# Varying a nanobody against the synaptotagmin-16 C2 domain

The target is the C2 domain of human synaptotagmin-16: KCGDLDVIFEYRAASQKLTVTIVRAQGLPDKDRSGVNSWQVHVVLLPGKKHRGRTNIQRGPNPVFREKVTFAKLEPRDVAACAVRFRLYAARKMTRERMMGEKLFYLSHLHPEGEMKVTL

The starting nanobody, numbered sequentially rather than by an antibody scheme, is: DVQLVESGGGLVQPGGSLRLSCAASGFTISSYDMGWFRQAPGKEREFIGAIDGGDGDTFYAVSVKGRFTISRDNSKNTLYLQMNSLRPEDTAVYYCAASSPSRVPFLEYDYWGQGTLVTVSS

Modelled complex:
Amino acid sequence: KCGDLDVIFEYRAASQKLTVTIVRAQGLPDKDRSGVNSWQVHVVLLPGKKHRGRTNIQRGPNPVFREKVTFAKLEPRDVAACAVRFRLYAARKMTRERMMGEKLFYLSHLHPEGEMKVTL
Amino acid sequence: DVQLVESGGGLVQPGGSLRLSCAASGFTISSYDMGWFRQAPGKEREFIGAIDGGDGDTFYAVSVKGRFTISRDNSKNTLYLQMNSLRPEDTAVYYCAASSPSRVPFLEYDYWGQGTLVTVSS
Repeated sequence: KCGDLDVIFEYRAASQKLTVTIVRAQGLPDKDRSGVNSWQVHVVLLPGKKHRGRTNIQRGPNPVFREKVTFAKLEPRDVAACAVRFRLYAARKMTRERMMGEKLFYLSHLHPEGEMKVTL
Repeated sequence: DVQLVESGGGLVQPGGSLRLSCAASGFTISSYDMGWFRQAPGKEREFIGAIDGGDGDTFYAVSVKGRFTISRDNSKNTLYLQMNSLRPEDTAVYYCAASSPSRVPFLEYDYWGQGTLVTVSS
């Protein structure tokens, strides 16, 4: 467990689009202990890793992203079979980013009640 | 010409295990996204799980997660479905399917096998 991610899911059947808003992350490892203060979230719609997106890099112990990732061509009947995988990456000056945590969220478990917390 | 042939279906008691095989010809399974589906009589086809053609990562429907395992043997060009802790509701015809690496709609597979029947009877 490396922190929490606040997200919003919106599915619009008419356009067959799922939009995932990555609002912010909280409770991340302290910069003094981790040496990392830059973060990026990767989002993948599963199955089939062709549907993916990522946020811009944001700084701080509680980065604010407020970014949307949209997945198109998702028929209503297929939504319940899908999951969104969130991965939090530490962005580094070197060429390789480091994954800090991940969570798989099944869309059959969606609650359209606004912001929700995904524990990484 | 692409062909997928499932085998290994049969009658099994609740709580039992069964391994299905899907022999592929006409393409290399490690280059394709492969999946398993099932269909019980009178019901819609249900997605079970998939294995990514690139990195071999697997994904499972919530109904089978923790009980079913997808694997492949690239040297035999064969996909497997290991089914454990079987329940009567797992009774269905099981299909393997393949999707080319091109951009296709989600959960749309180009090639399908003819299916193998699994019966779980109490």

Nothing here is measured in a lab: the structures are computed, and each effect is judged from the predicted interface.

## The binder loops near target Lys49 and Lys50

Ser100, in the binder's CDR3 loop, only grazes target Lys50. Would changing serine 100 to proline strengthen the predicted grip?

Result: No, predicted binding stays roughly where it was. Pro100 makes no lasting contact with the target, which suggests that the serine's light touch contributes little. The starting design remains the reference, the best design so far, on which each candidate is built and against which it is judged.

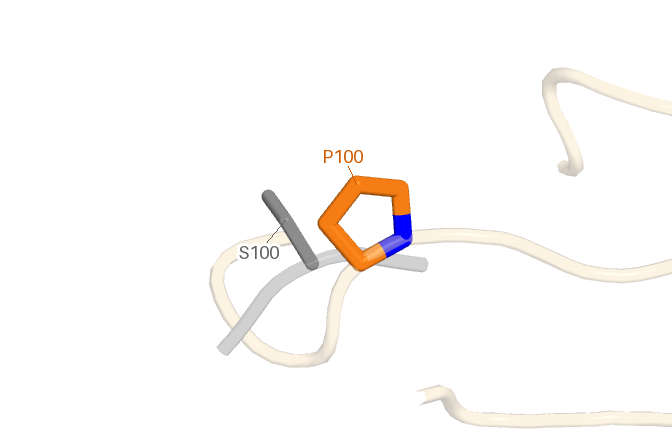
Serine 100 to proline, with the old side chain gray and the new one orange; target residues, blue in other close-ups, are too distant to be drawn. Only one of the repeated predictions is pictured each time, with dashes for its possible hydrogen bonds; a bond that most other predictions lack is treated as absent in the text.

Binder Asp52 in CDR2 brushes target Lys49, and binder Arg103 in CDR3 brushes target Lys50. Is the effect of aspartate 52 to glutamine plus arginine 103 to isoleucine on predicted affinity positive, negative, or null?

Result: Strongly negative, and the reference stands. The candidate cannot be placed on the target with confidence. Losing a negative charge near a lysine may matter, but such faint contacts do not explain the size of the drop.

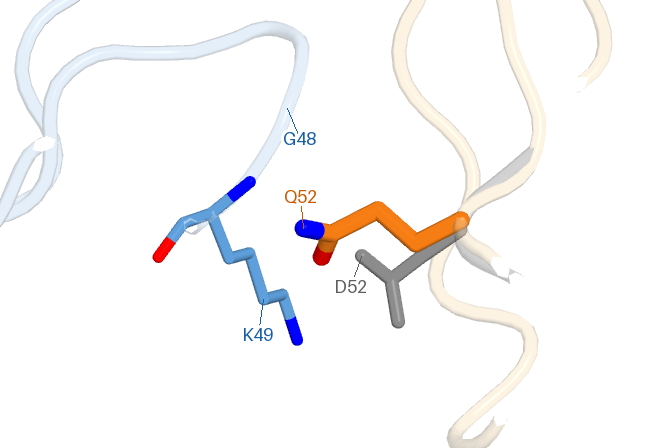
Aspartate 52 to glutamine, laid onto the reference pose beside target Gly48 and Lys49.

Binder Asp55 in CDR2 forms a salt bridge with target Lys49, while binder Phe106 in CDR3 rests against target Leu45, Leu46, Pro47, Leu74 and Cys82. How would you characterise modelled binding after aspartate 55 to tryptophan and phenylalanine 106 to leucine?

Result: Greatly impaired, with no dependable bound arrangement predicted. The candidate removes a charge pair and reshapes a hydrophobic contact at once, so the cost of each cannot be separated.

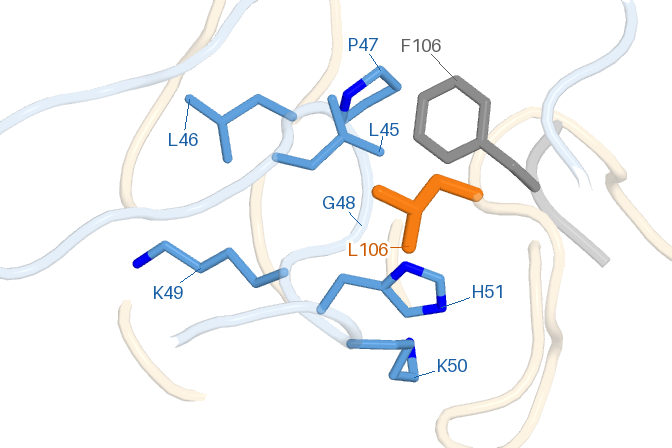
Phenylalanine 106 to leucine, with the target stretch from Leu45 to His51.

## The patch around target Pro47 and its charged border

In the binder's CDR3, Leu107 lies against target Pro47 and Asp78, while its neighbor Glu108 has no consistent partner. On a budget that covers only predicted improvements, does leucine 107 to glycine with glutamate 108 to glycine qualify?

Result: It doesn't; predicted binding falls sharply, and the binder's position becomes uncertain. Glycine has no side chain to cover target Pro47, and consecutive glycines may also make the loop too flexible.

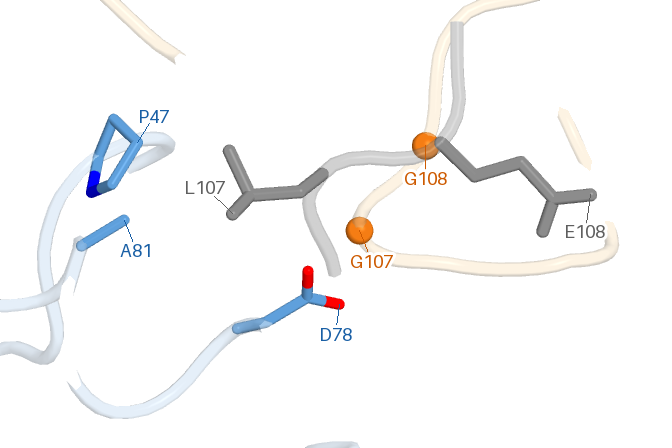
Leucine 107 to glycine and glutamate 108 to glycine, laid onto the reference pose near target Pro47, Asp78 and Ala81.

Binder Phe59 in CDR2 nestles among target Leu46, Pro47, Ala83, Leu104 and Tyr106. Is binding expected to be tighter or looser after phenylalanine 59 to leucine?

Result: Much looser in the prediction, which yields no reliable complex. Leucine is still hydrophobic, so this patch probably needs the reach and flat face of the aromatic ring as well.

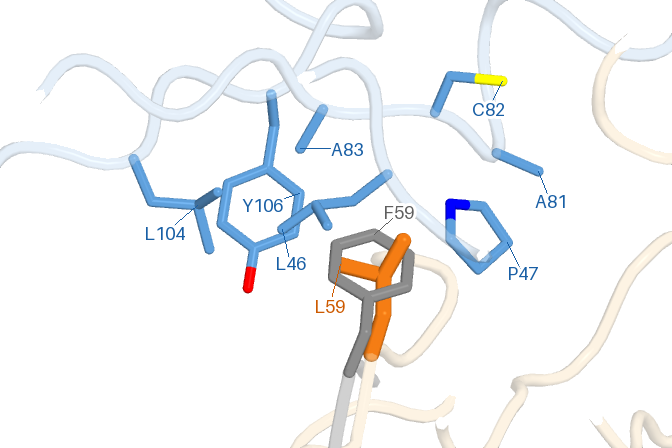
Phenylalanine 59 to leucine, among target residues including Leu46, Pro47, Ala83, Leu104 and Tyr106.

Binder Asp55 pairs with the positive charge of target Lys49. Would aspartate 55 to asparagine strengthen the modelled grip?

Result: No, it greatly weakens the modelled grip, and the binder has no clear placement. Asparagine is about the size of aspartate but neutral, which points to the lost charge as the cause.

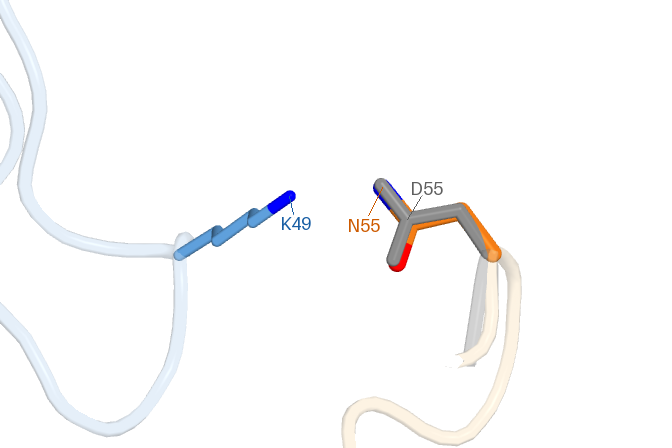
Aspartate 55 to asparagine, laid onto the reference pose next to target Lys49.

Binder Phe59 and Phe106 both touch target Leu46 and Pro47, among other nonpolar residues. Do phenylalanine 59 to leucine and phenylalanine 106 to isoleucine together have a positive, negative, or null effect on computed affinity?

Result: Strongly negative, with no trustworthy bound structure. Leu59 alone already causes a large predicted loss, so this candidate says little about isoleucine at binder position 106.

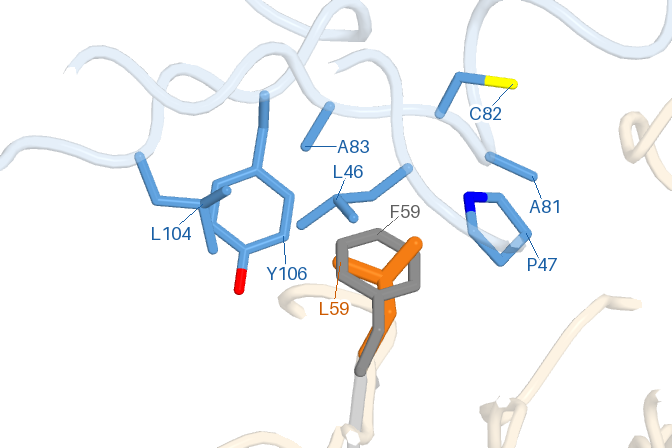
Phenylalanine 59 to leucine, shown with target Leu46, Pro47, Ala81, Cys82, Ala83, Leu104 and Tyr106.

The reference is still the starting design, with binder Asp55 bridging to target Lys49. How would you describe predicted binding after aspartate 55 to glutamine?

Result: Impaired, and the geometry of the complex is in doubt. Glutamine reaches farther than asparagine and can form hydrogen bonds, but neither amide appears to replace the negative charge.

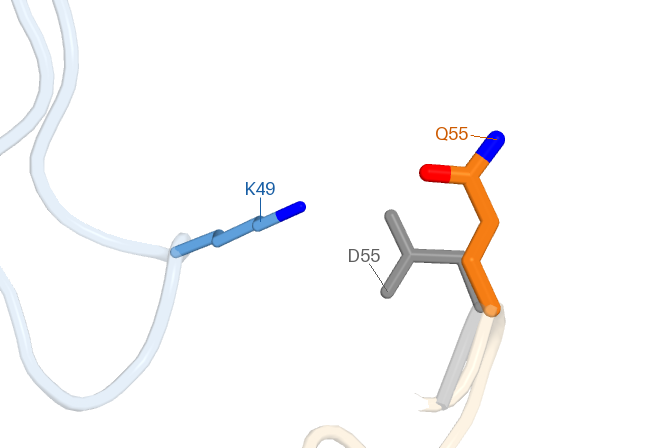
Aspartate 55 to glutamine, overlaid on the reference pose with target Lys49.

## CDR3 and the CDR2 salt bridge

In the binder's CDR3, Ser100 skims target Lys50, and Pro105 has no regular contact with the target. If only predicted gains are worth paying for, does serine 100 to leucine with proline 105 to arginine qualify?

Result: It qualifies; predicted binding rises greatly, and both changes enter the new reference. Binder Arg105 forms a salt bridge with target Glu75, whereas Leu100 finds no stable partner. The new charge pair is a plausible reason, though the leucine or the removal of a rigid proline could also help by reshaping the loop.

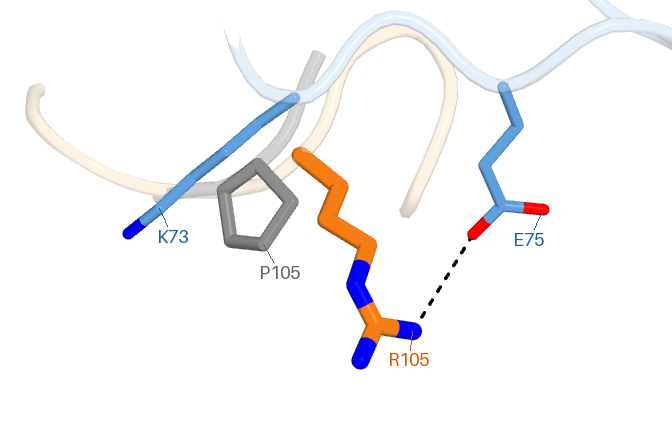
Proline 105 to arginine, with target Lys73 and Glu75.

In this reference, binder Asp55 still pairs with target Lys49, and binder Glu108 makes no persistent contact. Is modelled binding tighter or looser after aspartate 55 to glutamine and glutamate 108 to valine?

Result: Far looser, with no convincing fit predicted. The lost salt bridge is the likely culprit, and the valine's own effect is unknown.

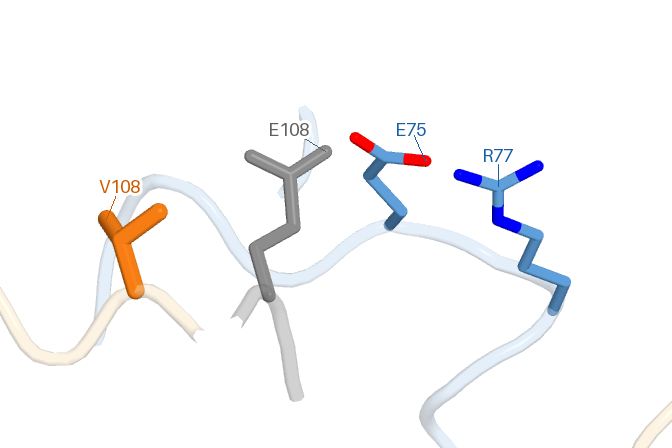
Glutamate 108 to valine, laid onto the reference pose near target Glu75 and Arg77.

The next candidate keeps binder Glu108 and alters only the aspartate at 55, which bridges to target Lys49. Would aspartate 55 to glutamine strengthen this reference's predicted hold?

Result: No, the predicted hold is much weaker, and the binding position is again unresolved. Evidently the bridge to target Glu75 does not make the one to Lys49 dispensable.

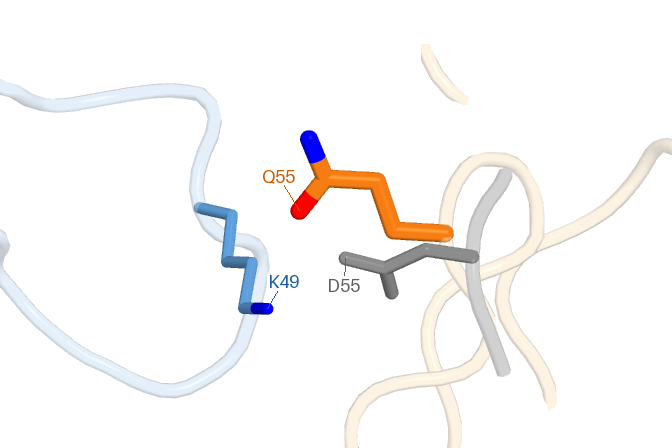
Aspartate 55 to glutamine, superimposed on the reference pose beside target Lys49.

Binder Phe106 now leans against target Leu45, His51 and Leu74. Is the effect of phenylalanine 106 to valine on predicted affinity positive, negative, or null?

Result: Positive, and this candidate becomes the reference. Binder Val106 sits against target Leu45 and Cys82. A compact, branched side chain may let the loop settle more comfortably while keeping a hydrophobic contact. The earlier leucine and isoleucine here came alongside changes at sensitive positions, so they do not contradict this reading.

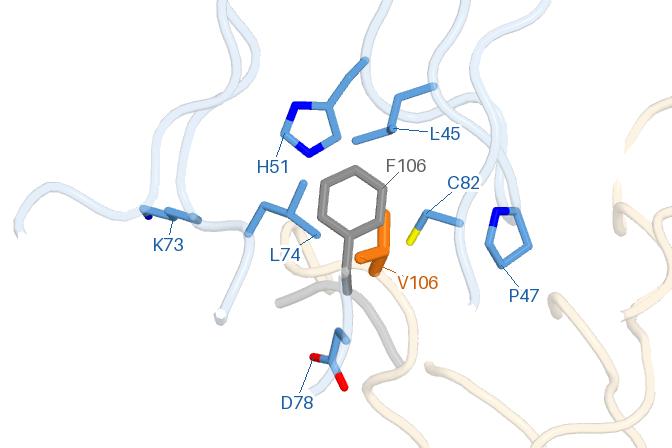
Phenylalanine 106 to valine, among target residues including Leu45, His51, Leu74 and Cys82.

Binder Arg105 now hydrogen-bonds to target Gln16, lies along Lys73 and keeps its salt bridge with Glu75. How would you characterise computed binding after arginine 105 to serine?

Result: Impaired, so arginine stays. Binder Ser105 makes only glancing contact with target Lys73. This isolated change supports a contribution from arginine itself, probably through both length and positive charge.

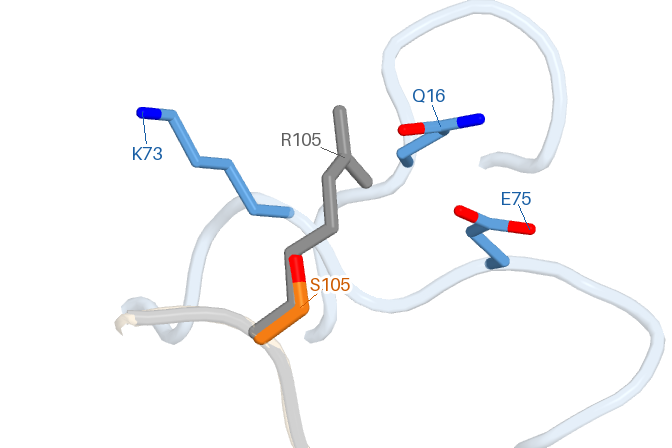
Arginine 105 to serine, with target Gln16, Lys73 and Glu75.

## The target surface from Leu45 to Lys49

Binder Phe59 covers target Leu46, Pro47, Cys82, Ala83, Leu104 and Tyr106, and binder Val106 meets target Leu45 and Cys82. Does phenylalanine 59 to valine with valine 106 to glutamine earn a place in a budget reserved for predicted improvements?

Result: It doesn't; predicted binding drops steeply, and no credible complex emerges. Losing the ring probably hurts, as it does with leucine, and a polar glutamine on a nonpolar surface may add to the cost.

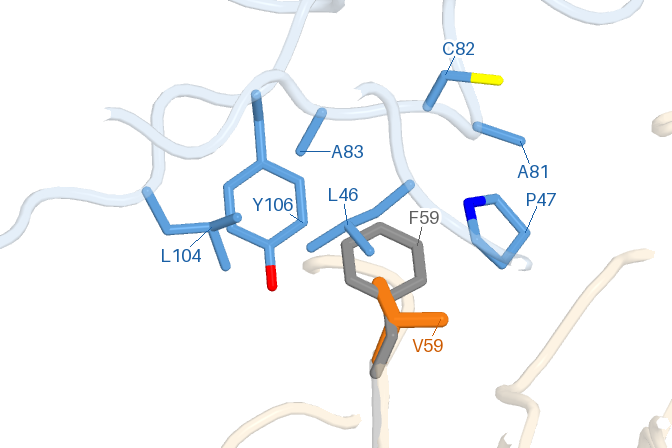
Phenylalanine 59 to valine, laid onto the reference pose among target residues including Leu46, Pro47, Leu104 and Tyr106.

Binder Asp52 lightly contacts target Gly48 and Lys49, while binder Leu107 rests on target Pro47 and Asp78. Should we expect tighter or looser binding after aspartate 52 to serine and leucine 107 to threonine?

Result: Much looser, by prediction, and the binder cannot be reliably positioned. Reduced hydrophobic cover, a lost negative charge, or both could be responsible. Neither change is kept.

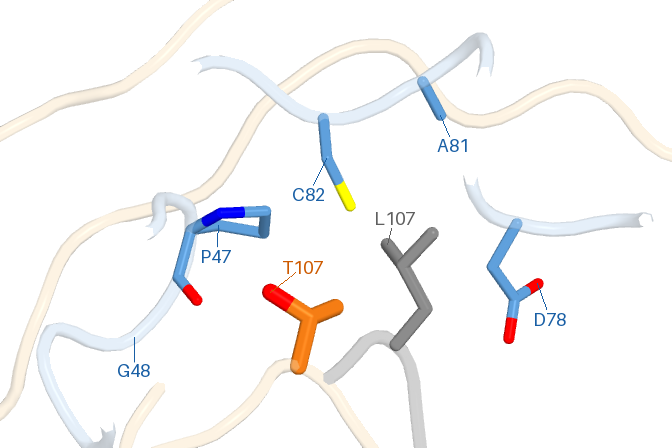
Leucine 107 to threonine, laid onto the reference pose near target Pro47, Gly48, Asp78, Ala81 and Cys82.

## The interface as a whole

The best design of the series carries serine 100 to leucine, proline 105 to arginine and phenylalanine 106 to valine, and is predicted to bind far better than the start, with a confidently modelled interface.

Its sequence is: DVQLVESGGGLVQPGGSLRLSCAASGFTISSYDMGWFRQAPGKEREFIGAIDGGDGDTFYAVSVKGRFTISRDNSKNTLYLQMNSLRPEDTAVYYCAASLPSRVRVLEYDYWGQGTLVTVSS

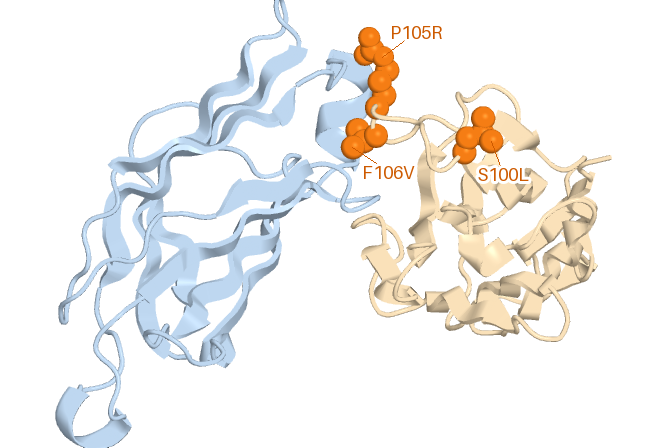
The whole final complex, with the target pale blue, the binder pale orange and the side chains that differ from the start as orange spheres.

The predictions favor a binder that covers the hydrophobic surface around target Leu45, Leu46 and Pro47 with well-matched shapes: an aromatic ring at binder position 59, a compact valine at 106 and probably leucine at 107. The binder's framework extends this contact, with Phe47 against target Pro47 and Ala81, and with Val62, Lys65 and a backbone hydrogen bond from Tyr60 engaging target Tyr106.

Around that surface, they favor complementary charges: aspartate at binder position 55 for target Lys49, and arginine at 105 for target Glu75. In the final model, binder Asp57 also bridges to target Lys49 and Arg85, and binder Asp33 to target Lys50, while binder Arg103 and Val104 make backbone hydrogen bonds to target Lys50 and His51. No candidate tests these further contacts individually.

The predictions argue against neutralizing binder Asp55, replacing Phe59 with a smaller aliphatic residue, or shortening Arg105 to serine. Binder Asp52 and Leu107 are prudent to keep too, although the evidence for each comes only from combined changes.